Client: What surface does this antibody Fv cover on its target, a bacterial TNase-like domain-containing protein?

The target sequence: MNKRWPLAVLATLLLILPAHTHAKKQYGIATVSKVTSIYDADTFRVNIDGWPAIVGQHVPVRVKGVDAPEIRGKCKTEKHLARVAKQFTVEQLRTAKEIRLTNIERGKYFRLLADVEIDGQLLADKLIKAGIARPYQGGKRETWCY

The starting VH and VL: VH: QVQLQESGPGLVKPSETLSLTCTVSGFSVTSYNNHWVRQAPGKGLEWLGVIDYNGKTDYNTPFTSRLTISVDTSKNQFSLKLSSVTAADTAVYYCARFKDPGFDHWGQGTLVTVSS VL: EIVLTQSPDFQSVTPKEKVTITCRASQSVLAILHWYQQKPDQSPKLLIKHAILLQSGIPSRFSGSGSGTDFTLTINSLEAEDAATYYCQQSFSDPWTFGQGTKLEIK

In silico complex, binder last:
Amino acid sequence: MNKRWPLAVLATLLLILPAHTHAKKQYGIATVSKVTSIYDADTFRVNIDGWPAIVGQHVPVRVKGVDAPEIRGKCKTEKHLARVAKQFTVEQLRTAKEIRLTNIERGKYFRLLADVEIDGQLLADKLIKAGIARPYQGGKRETWCY
Amino acid sequence: QVQLQESGPGLVKPSETLSLTCTVSGFSVTSYNNHWVRQAPGKGLEWLGVIDYNGKTDYNTPFTSRLTISVDTSKNQFSLKLSSVTAADTAVYYCARFKDPGFDHWGQGTLVTVSS
Amino acid sequence: EIVLTQSPDFQSVTPKEKVTITCRASQSVLAILHWYQQKPDQSPKLLIKHAILLQSGIPSRFSGSGSGTDFTLTINSLEAEDAATYYCQQSFSDPWTFGQGTKLEIK
Repeated sequence: MNKRWPLAVLATLLLILPAHTHAKKQYGIATVSKVTSIYDADTFRVNIDGWPAIVGQHVPVRVKGVDAPEIRGKCKTEKHLARVAKQFTVEQLRTAKEIRLTNIERGKYFRLLADVEIDGQLLADKLIKAGIARPYQGGKRETWCY
Repeated sequence: QVQLQESGPGLVKPSETLSLTCTVSGFSVTSYNNHWVRQAPGKGLEWLGVIDYNGKTDYNTPFTSRLTISVDTSKNQFSLKLSSVTAADTAVYYCARFKDPGFDHWGQGTLVTVSS
Repeated sequence: EIVLTQSPDFQSVTPKEKVTITCRASQSVLAILHWYQQKPDQSPKLLIKHAILLQSGIPSRFSGSGSGTDFTLTINSLEAEDAATYYCQQSFSDPWTFGQGTKLEIK
């Protein structure tokens, strides 16, 4: 490598060399072998046959990056939207040829938090485009009750 | 208050590029998915395409080779370019916001006539 | 492409009567179907979202029903200002499509 880097870039390179200073840990990629249950639009369980059976069966998954209405929401509007959004996820998962989990993080209660790719497209993006979920990366959430 | 306003030339010659801009106020153009819809005189509504909150686009099938939707976040605007126009592209063009779900706010619409 | 077929194309109606407009999808759109009103020389106005949810600010005489392929917009006790063209629209599957419209006129 050329030593013409400024001292500030060299300090940045040293920080890059200990690249384990990530804000969060991610655990690779998994191909879903079967969807075993669907709770709502962004929460379902899967089998991952490529994993040891003790950890790869009925694995709970939460979809990253969305704020979906809750099945147990505060009002009739939210509950209706949640049921429609769940039906949408059921249809997307049922008709998928390939389901992949990427950017997998460990969530609460042994749940995987992941990007869910359906035939190469993110389920989060599909939900948001259909208007049945909102983008979410932290911060304030808008009510689903009008 | 949420507003969308279309602007651009009302007359375009055949084979040229139709170019429109939607100016958005009351929300950030990057907060929602923003769409173009058109309506030929005396006809129904036709969805053209979308630019999403990440800047990703998706176009109705007949327009994939001719349509470009783009965003200018500094001006809070998004735009439409439709190349190689014909008389069949004469329509009122609307910009609209899609939220929770549904097109809850529309621009006033602008008539674009394709004529020599 | 999902085709939305509305019935009727046109209806001449008497004030205070109940009006029903239907929208049939060529394949299921679940409940991801919306209704719009468009008056002459105006932009469309969202009435009903997700088949049944009344948009804020829309009079309660408007209602929606249906799921899957068959949907209905109902106007209870029609008022003169309800003379307009009505469109259904699906956002379930690309490309997004509208019905051909139903024009209501006052007798």

Consultant: It covers two helical stretches and adjoining loops. Every structure and binding outcome we discuss is a computational prediction, not a measurement. Numbering is sequential along each chain, and residues without a VH or VL label are the target's. Each trial is compared with the best design so far, the reference.

Client: The first trial changes VH Tyr53 to Val and VL Leu53 to Gly. The tyrosine lies against Ile128 and Pro135, the leucine against Thr77, His80 and Leu81. Your verdict: a help, a hindrance, or neither?

Consultant: A predicted help, so this becomes the reference. Valine keeps only Pro135 and glycine has no steady contact, while VH Asp100 gains Trp144 and VH Pro101 gains Leu81. These contacts don't clearly explain the improvement.

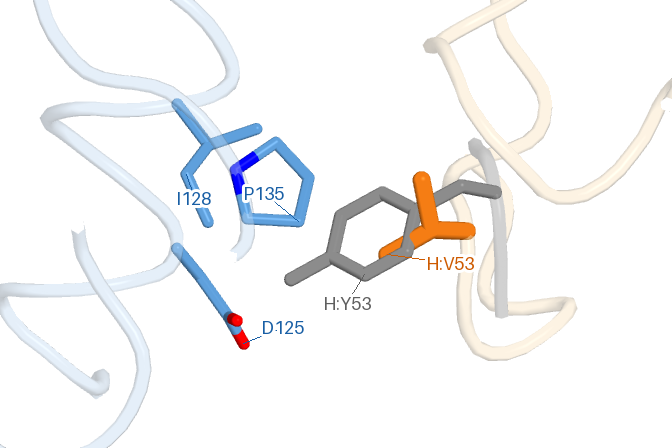
VH Tyr53 to Val near Ile128 and Pro135, with the old side chain gray, the new one orange and target residues blue. Dashes in these pictures mark polar contacts in a single prediction; only those that persist from model to model count as bonds in the text.

Client: VH Asn33 grazes Ile128 and Lys129, and VL Ile52 rests on His80. Would a variant with VH Asn33 to Phe and VL Ile52 to Thr outcompete the reference?

Consultant: No, it's predicted to lose badly. Phenylalanine packs against Ile128 and Lys129, and threonine hydrogen-bonds to His80, so the contacts offer no obvious cause.

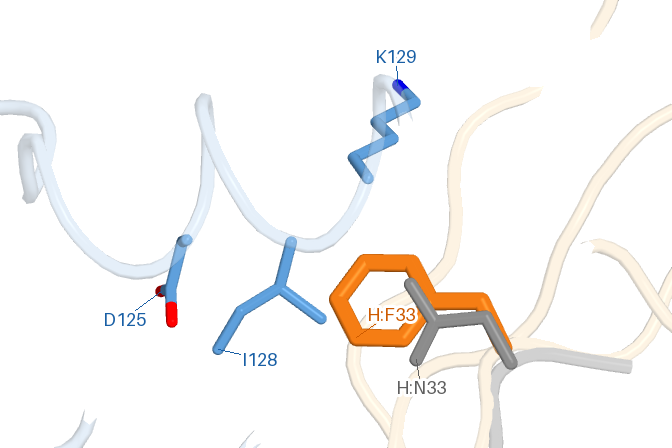
VH Asn33 to Phe near Ile128 and Lys129.

Client: VH Lys99 forms a salt bridge with Glu142 and hydrogen-bonds to Tyr146, near the like-charged Arg134. VH Asp100 pairs with Arg134 and touches Trp144. Is changing both to Val likely to be harmful?

Consultant: Yes, very harmful in the predictions. VH Val99 has no steady contact, while VH Val100 meets Gly131, Arg134 and Trp144. Nonpolar packing probably cannot replace the charge pairing.

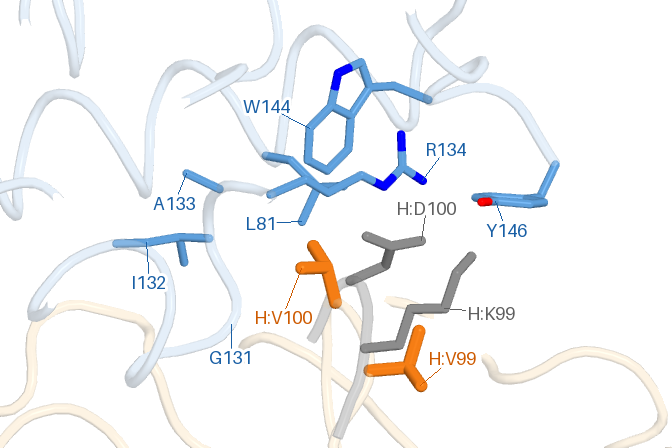
VH Lys99 and VH Asp100, each to Val, near Arg134, Trp144 and Tyr146.

Client: Tell me what VH Asn33 to Asp, beside Lys129, and VH Lys99 to Asn, replacing Glu142's partner, do to affinity.

Consultant: They lower predicted affinity sharply. No reliable pose emerges, so there are no contacts to interpret.

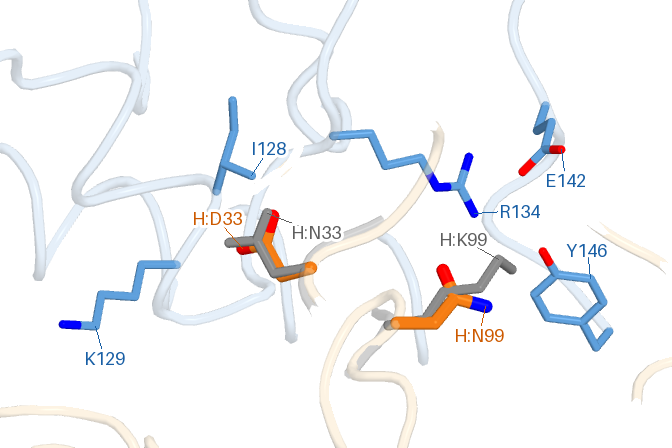
VH Asn33 to Asp and VH Lys99 to Asn, laid onto the reference pose near Lys129 and Glu142.

Client: Assume VH Asn33 to Gln, by Ile128 and Lys129, and VL Ile52 to Ser, on His80. Is binding predicted to drop?

Consultant: Yes, steeply. Glutamine hydrogen-bonds to the backbone of Ile128 and Lys129, and serine to His80. These bonds may not repay the cost of taking polar groups out of water.

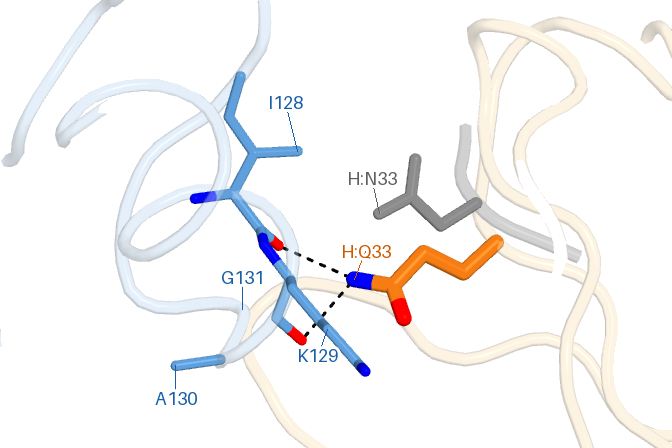
VH Asn33 to Gln near Ile128 and Lys129.

Client: What's your verdict on VH Asp100 to Asn, at the Arg134 salt bridge, with VL Ile52 to Leu, against His80?

Consultant: A large predicted hindrance. Leucine still touches His80, and asparagine finds backbone hydrogen bonds at Ile128 and Ala133. Losing the negative charge opposite Arg134 is a likely cause, though it isn't isolated.

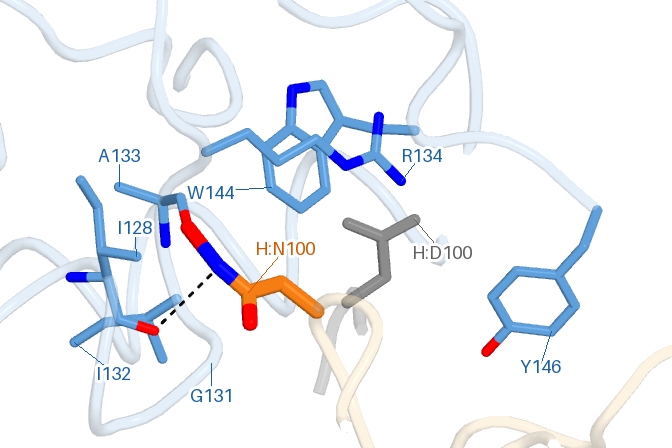
VH Asp100 to Asn near Ile128, Ala133 and Arg134.

Client: VH Tyr32 hydrogen-bonds to Glu142, which also pairs with VH Lys99. Would VH Tyr32 to Leu with VH Lys99 to Glu outcompete the reference?

Consultant: No, it's expected to lose heavily. Leucine makes no steady contact, and glutamate sits near Glu142, probably turning attraction into repulsion.

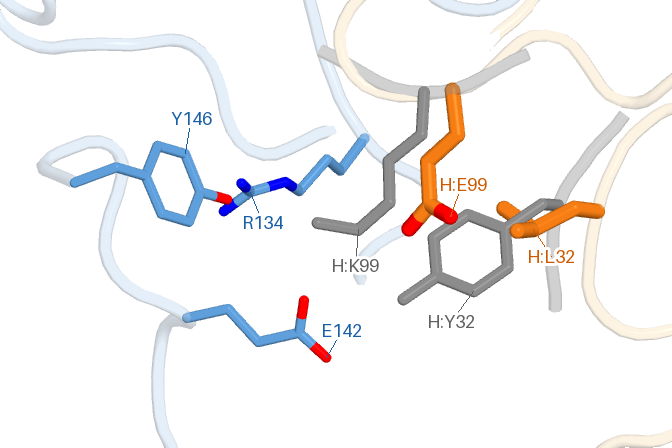
VH Tyr32 to Leu and VH Lys99 to Glu near Glu142 and Tyr146.

Client: Is VH Asn33 to Val, beside Ile128 and Lys129, likely to be harmful together with VH Asp100 to Ile, opposite Arg134?

Consultant: Yes, the predicted harm is large. Valine only brushes Ile128. Isoleucine lies against Gly131, Ala133, Arg134 and Trp144 but cannot form a salt bridge, again suggesting that charge matters here.

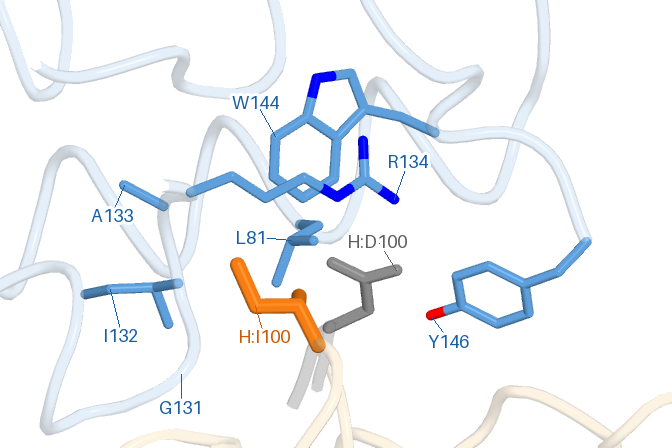
VH Asp100 to Ile near Gly131, Arg134 and Trp144.

Client: VL Ala31 touches Val84, and the framework's VL Lys49 skims Tyr146. Tell me what VL Ala31 to Leu and VL Lys49 to Arg do to affinity.

Consultant: They greatly lower computed affinity. Both keep their neighbours, but VL Leu30 loses Phe88, VL Ile32 loses Ile132, and VL Ser91 loses its hydrogen bond to Ala130. Extra bulk may unsettle the surrounding fit.

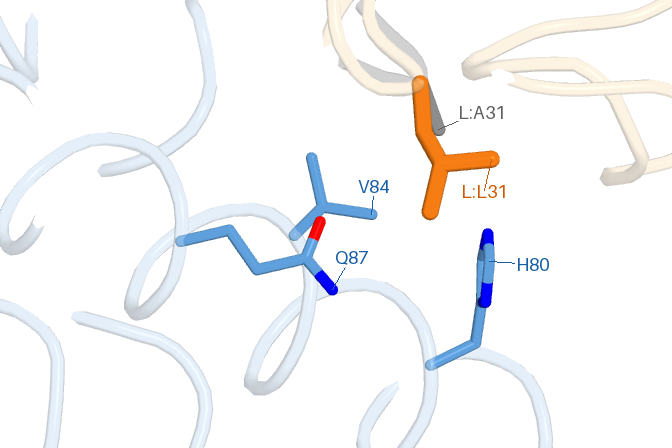
VL Ala31 to Leu near Val84.

Client: VH Asp52 sits near Asp125, and VH Val53 touches Pro135. Assume VH Asp52 to Ala and VH Val53 to Tyr. Is binding predicted to drop?

Consultant: No, it's predicted to rise, and both edits enter the reference. Alanine has no steady contact. Tyrosine covers Ile128 and Pro135 and hydrogen-bonds to Asp125, as does VH Asn54. Removing a repelling acid may let this loop engage Asp125, a bond the starting tyrosine lacks.

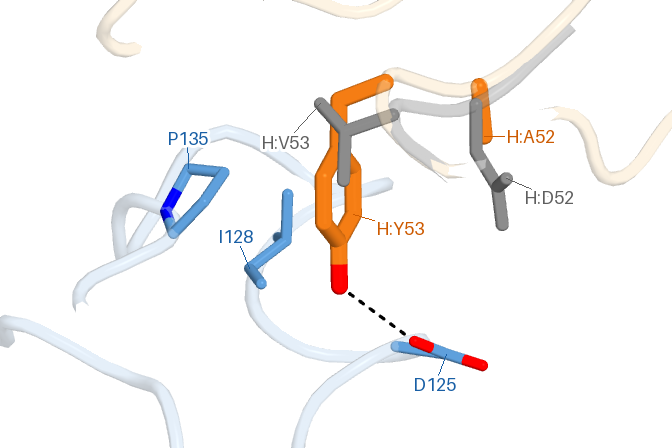
VH Asp52 to Ala and VH Val53 to Tyr near Asp125, Ile128 and Pro135.

Client: VH Lys99 pairs with Glu142, and VH Pro101 rests on Leu81 and Gly131. Are VH Lys99 to Asn and VH Pro101 to Tyr a help, a hindrance, or neither?

Consultant: A major predicted hindrance. Asparagine hardly reaches Gly131, tyrosine lies against Tyr146 instead, and VH Phe98 loses Gly131. The loop probably sits less snugly.

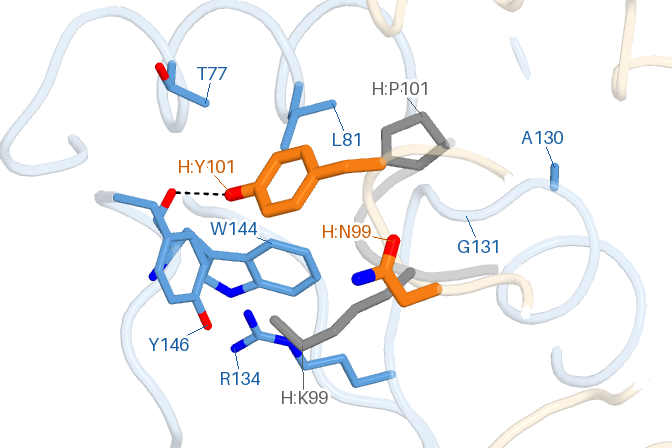
VH Lys99 to Asn and VH Pro101 to Tyr near Leu81, Gly131 and Tyr146.

Client: Take VH Pro101 to Gly, at those Leu81 and Gly131 contacts, with VL Gly53 to Leu, where there's no steady contact. Would that outcompete the reference?

Consultant: Yes, the predictions say it would, making it the new reference. Glycine forms a backbone-to-backbone hydrogen bond with Gly131, and leucine covers Thr77, His80 and Leu81. Unlike proline, glycine has a backbone NH to donate, while leucine fills out the helix contact. Either could drive the gain, which comes despite VH Lys99 losing its Glu142 salt bridge.

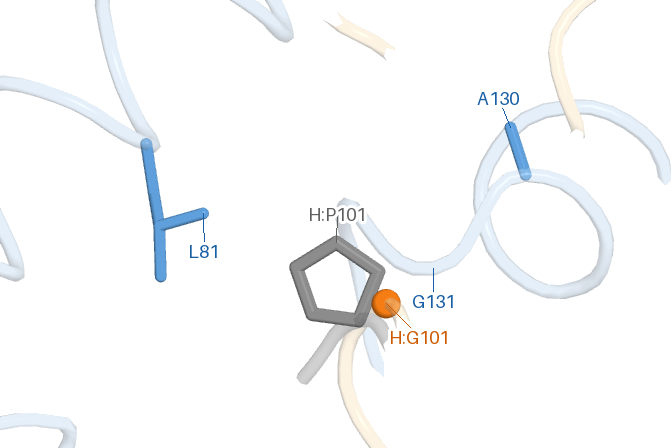
VH Pro101 to Gly near Leu81 and Gly131.

Client: VH Phe98 lies on Gly131, and VL Ser91 hydrogen-bonds to Ala130's backbone. Are VH Phe98 to His and VL Ser91 to Gly likely to be harmful?

Consultant: No, they're predicted to be about neutral, and the reference stays. Both replacements only graze the target, and VH Gly101 loses its Gly131 bond, suggesting these contacts are dispensable.

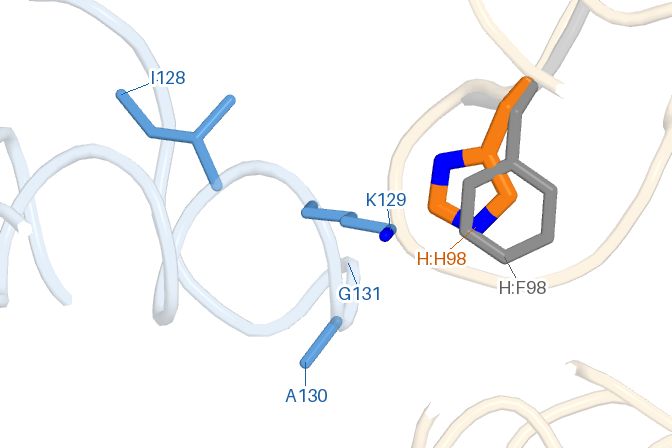
VH Phe98 to His near Ala130 and Gly131.

Client: VL Leu30 touches Gln87 and Phe88. VL His50 meets His80 and Leu81 and hydrogen-bonds to Gly131's backbone. Tell me what VL Leu30 to Tyr and VL His50 to Leu do to affinity.

Consultant: They lower modelled affinity. Tyrosine trades Phe88 for Glu91, and leucine gains Ile132 but gives up the Gly131 bond. Either loss could be responsible.

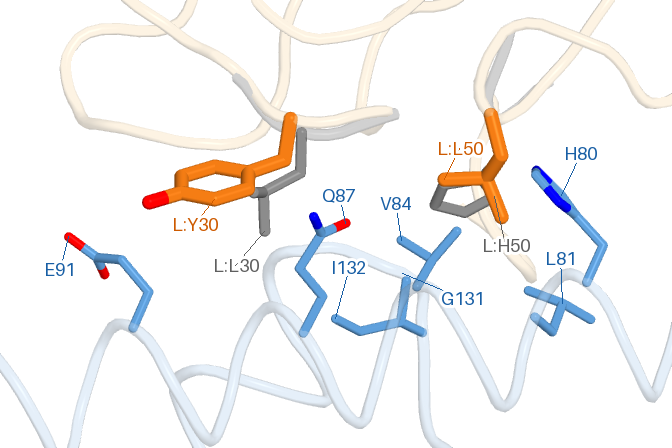
VL Leu30 to Tyr and VL His50 to Leu near Leu81, Gln87, Glu91 and Gly131.

Client: Assume VH Asn33 to Met, by Ile128 and Lys129, and VH Lys56 to Tyr, at a salt bridge with Asp125. Is binding predicted to drop?

Consultant: Yes, it's predicted to drop. Methionine packs against both neighbours, and tyrosine hydrogen-bonds to Lys129. Asp125 loses its salt bridge and its bond with VH Asn54, which may outweigh those gains.

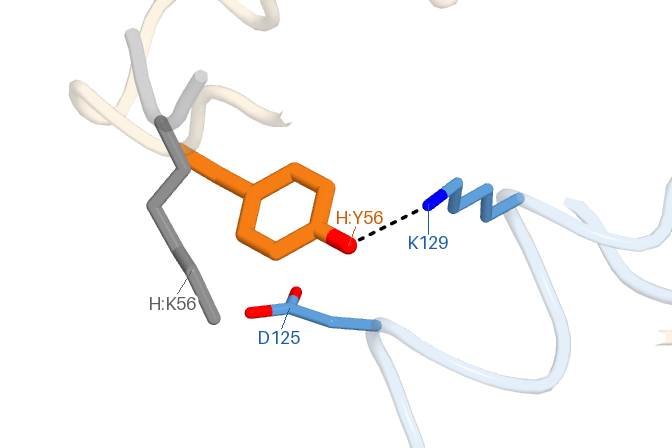
VH Lys56 to Tyr near Asp125 and Lys129.

Client: Your verdict on VH Asp100 to Glu, against Arg134 and Trp144, with VL Ser91 to Ala, at the Ala130 hydrogen bond?

Consultant: Neither help nor hindrance, really, by prediction, so the reference stands. Glutamate keeps the salt bridge and Trp144, though it nears Glu142, and alanine just brushes Ala130. Either acid seems to satisfy Arg134.

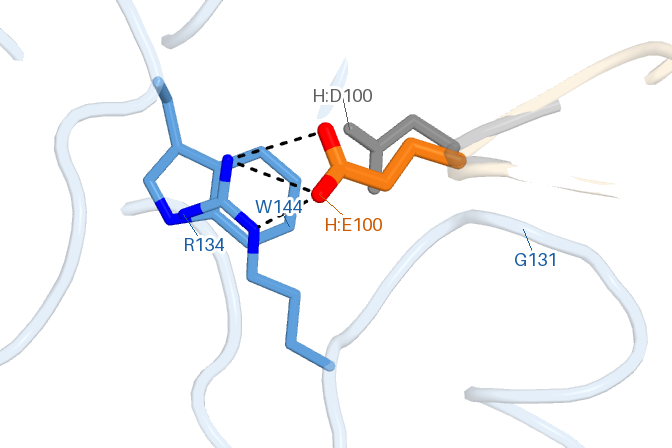
VH Asp100 to Glu near Arg134 and Trp144.

Client: Would VH Asn33 to Pro, beside Ile128 and Lys129, with VL Phe92 to Leu, on Phe88 and Glu91, outcompete the reference?

Consultant: No, it's expected to lose. Proline skims Ile128, and leucine keeps only Phe88. The smaller side chain may cover the helix less well, or proline may strain its loop.

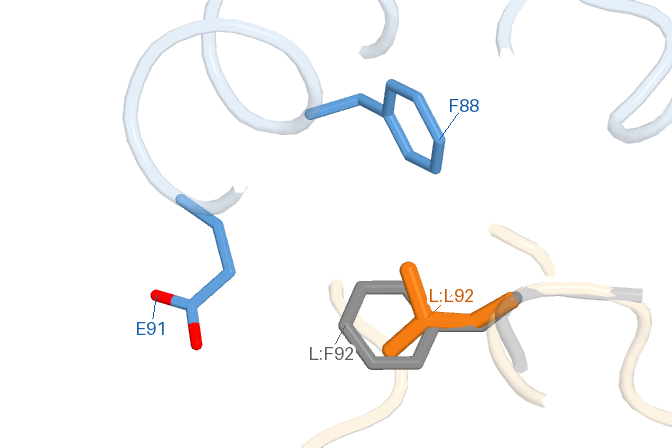
VL Phe92 to Leu near Phe88 and Glu91.

Client: Which design comes out best overall?

Consultant: The one differing from the start by VH Asp52 to Ala and VH Pro101 to Gly, with VH Tyr53 and VL Leu53 back in place. It's predicted to bind far better than the start.

Its sequence: VH: QVQLQESGPGLVKPSETLSLTCTVSGFSVTSYNNHWVRQAPGKGLEWLGVIAYNGKTDYNTPFTSRLTISVDTSKNQFSLKLSSVTAADTAVYYCARFKDGGFDHWGQGTLVTVSS VL: EIVLTQSPDFQSVTPKEKVTITCRASQSVLAILHWYQQKPDQSPKLLIKHAILLQSGIPSRFSGSGSGTDFTLTINSLEAEDAATYYCQQSFSDPWTFGQGTKLEIK

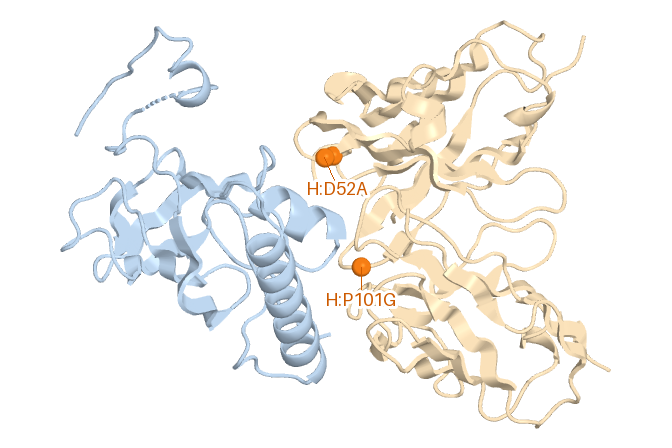
The final complex, with the target pale blue, the binder pale orange and side chains that differ from the start as orange spheres.

Client: So what does this target want from a binder?

Consultant: The predictions favor matched charges: an acid at VH 100 for Arg134, and VH Lys56 for Asp125, supported by hydrogen bonds from VH Tyr53 and VH Asn54. VH Asp58, VL Asp94 and VL Trp96 surround Lys129, though no trial tests them. Along the helix from Thr77 to Glu91, the favored design offers hydrophobic VL Leu30, VL Ile32, VL Ile52, VL Leu53 and VL Phe92, plus VL His50 for hydrogen bonding. It keeps VH 52, VH 101 and VL 31 small.

The predictions disfavor acids facing Asp125 or Glu142, an uncharged VH 100, and every tested variant replacing VH Asn33, VH Lys99 or VL Ile52. Since the edits come in pairs, each single-position preference remains an inference.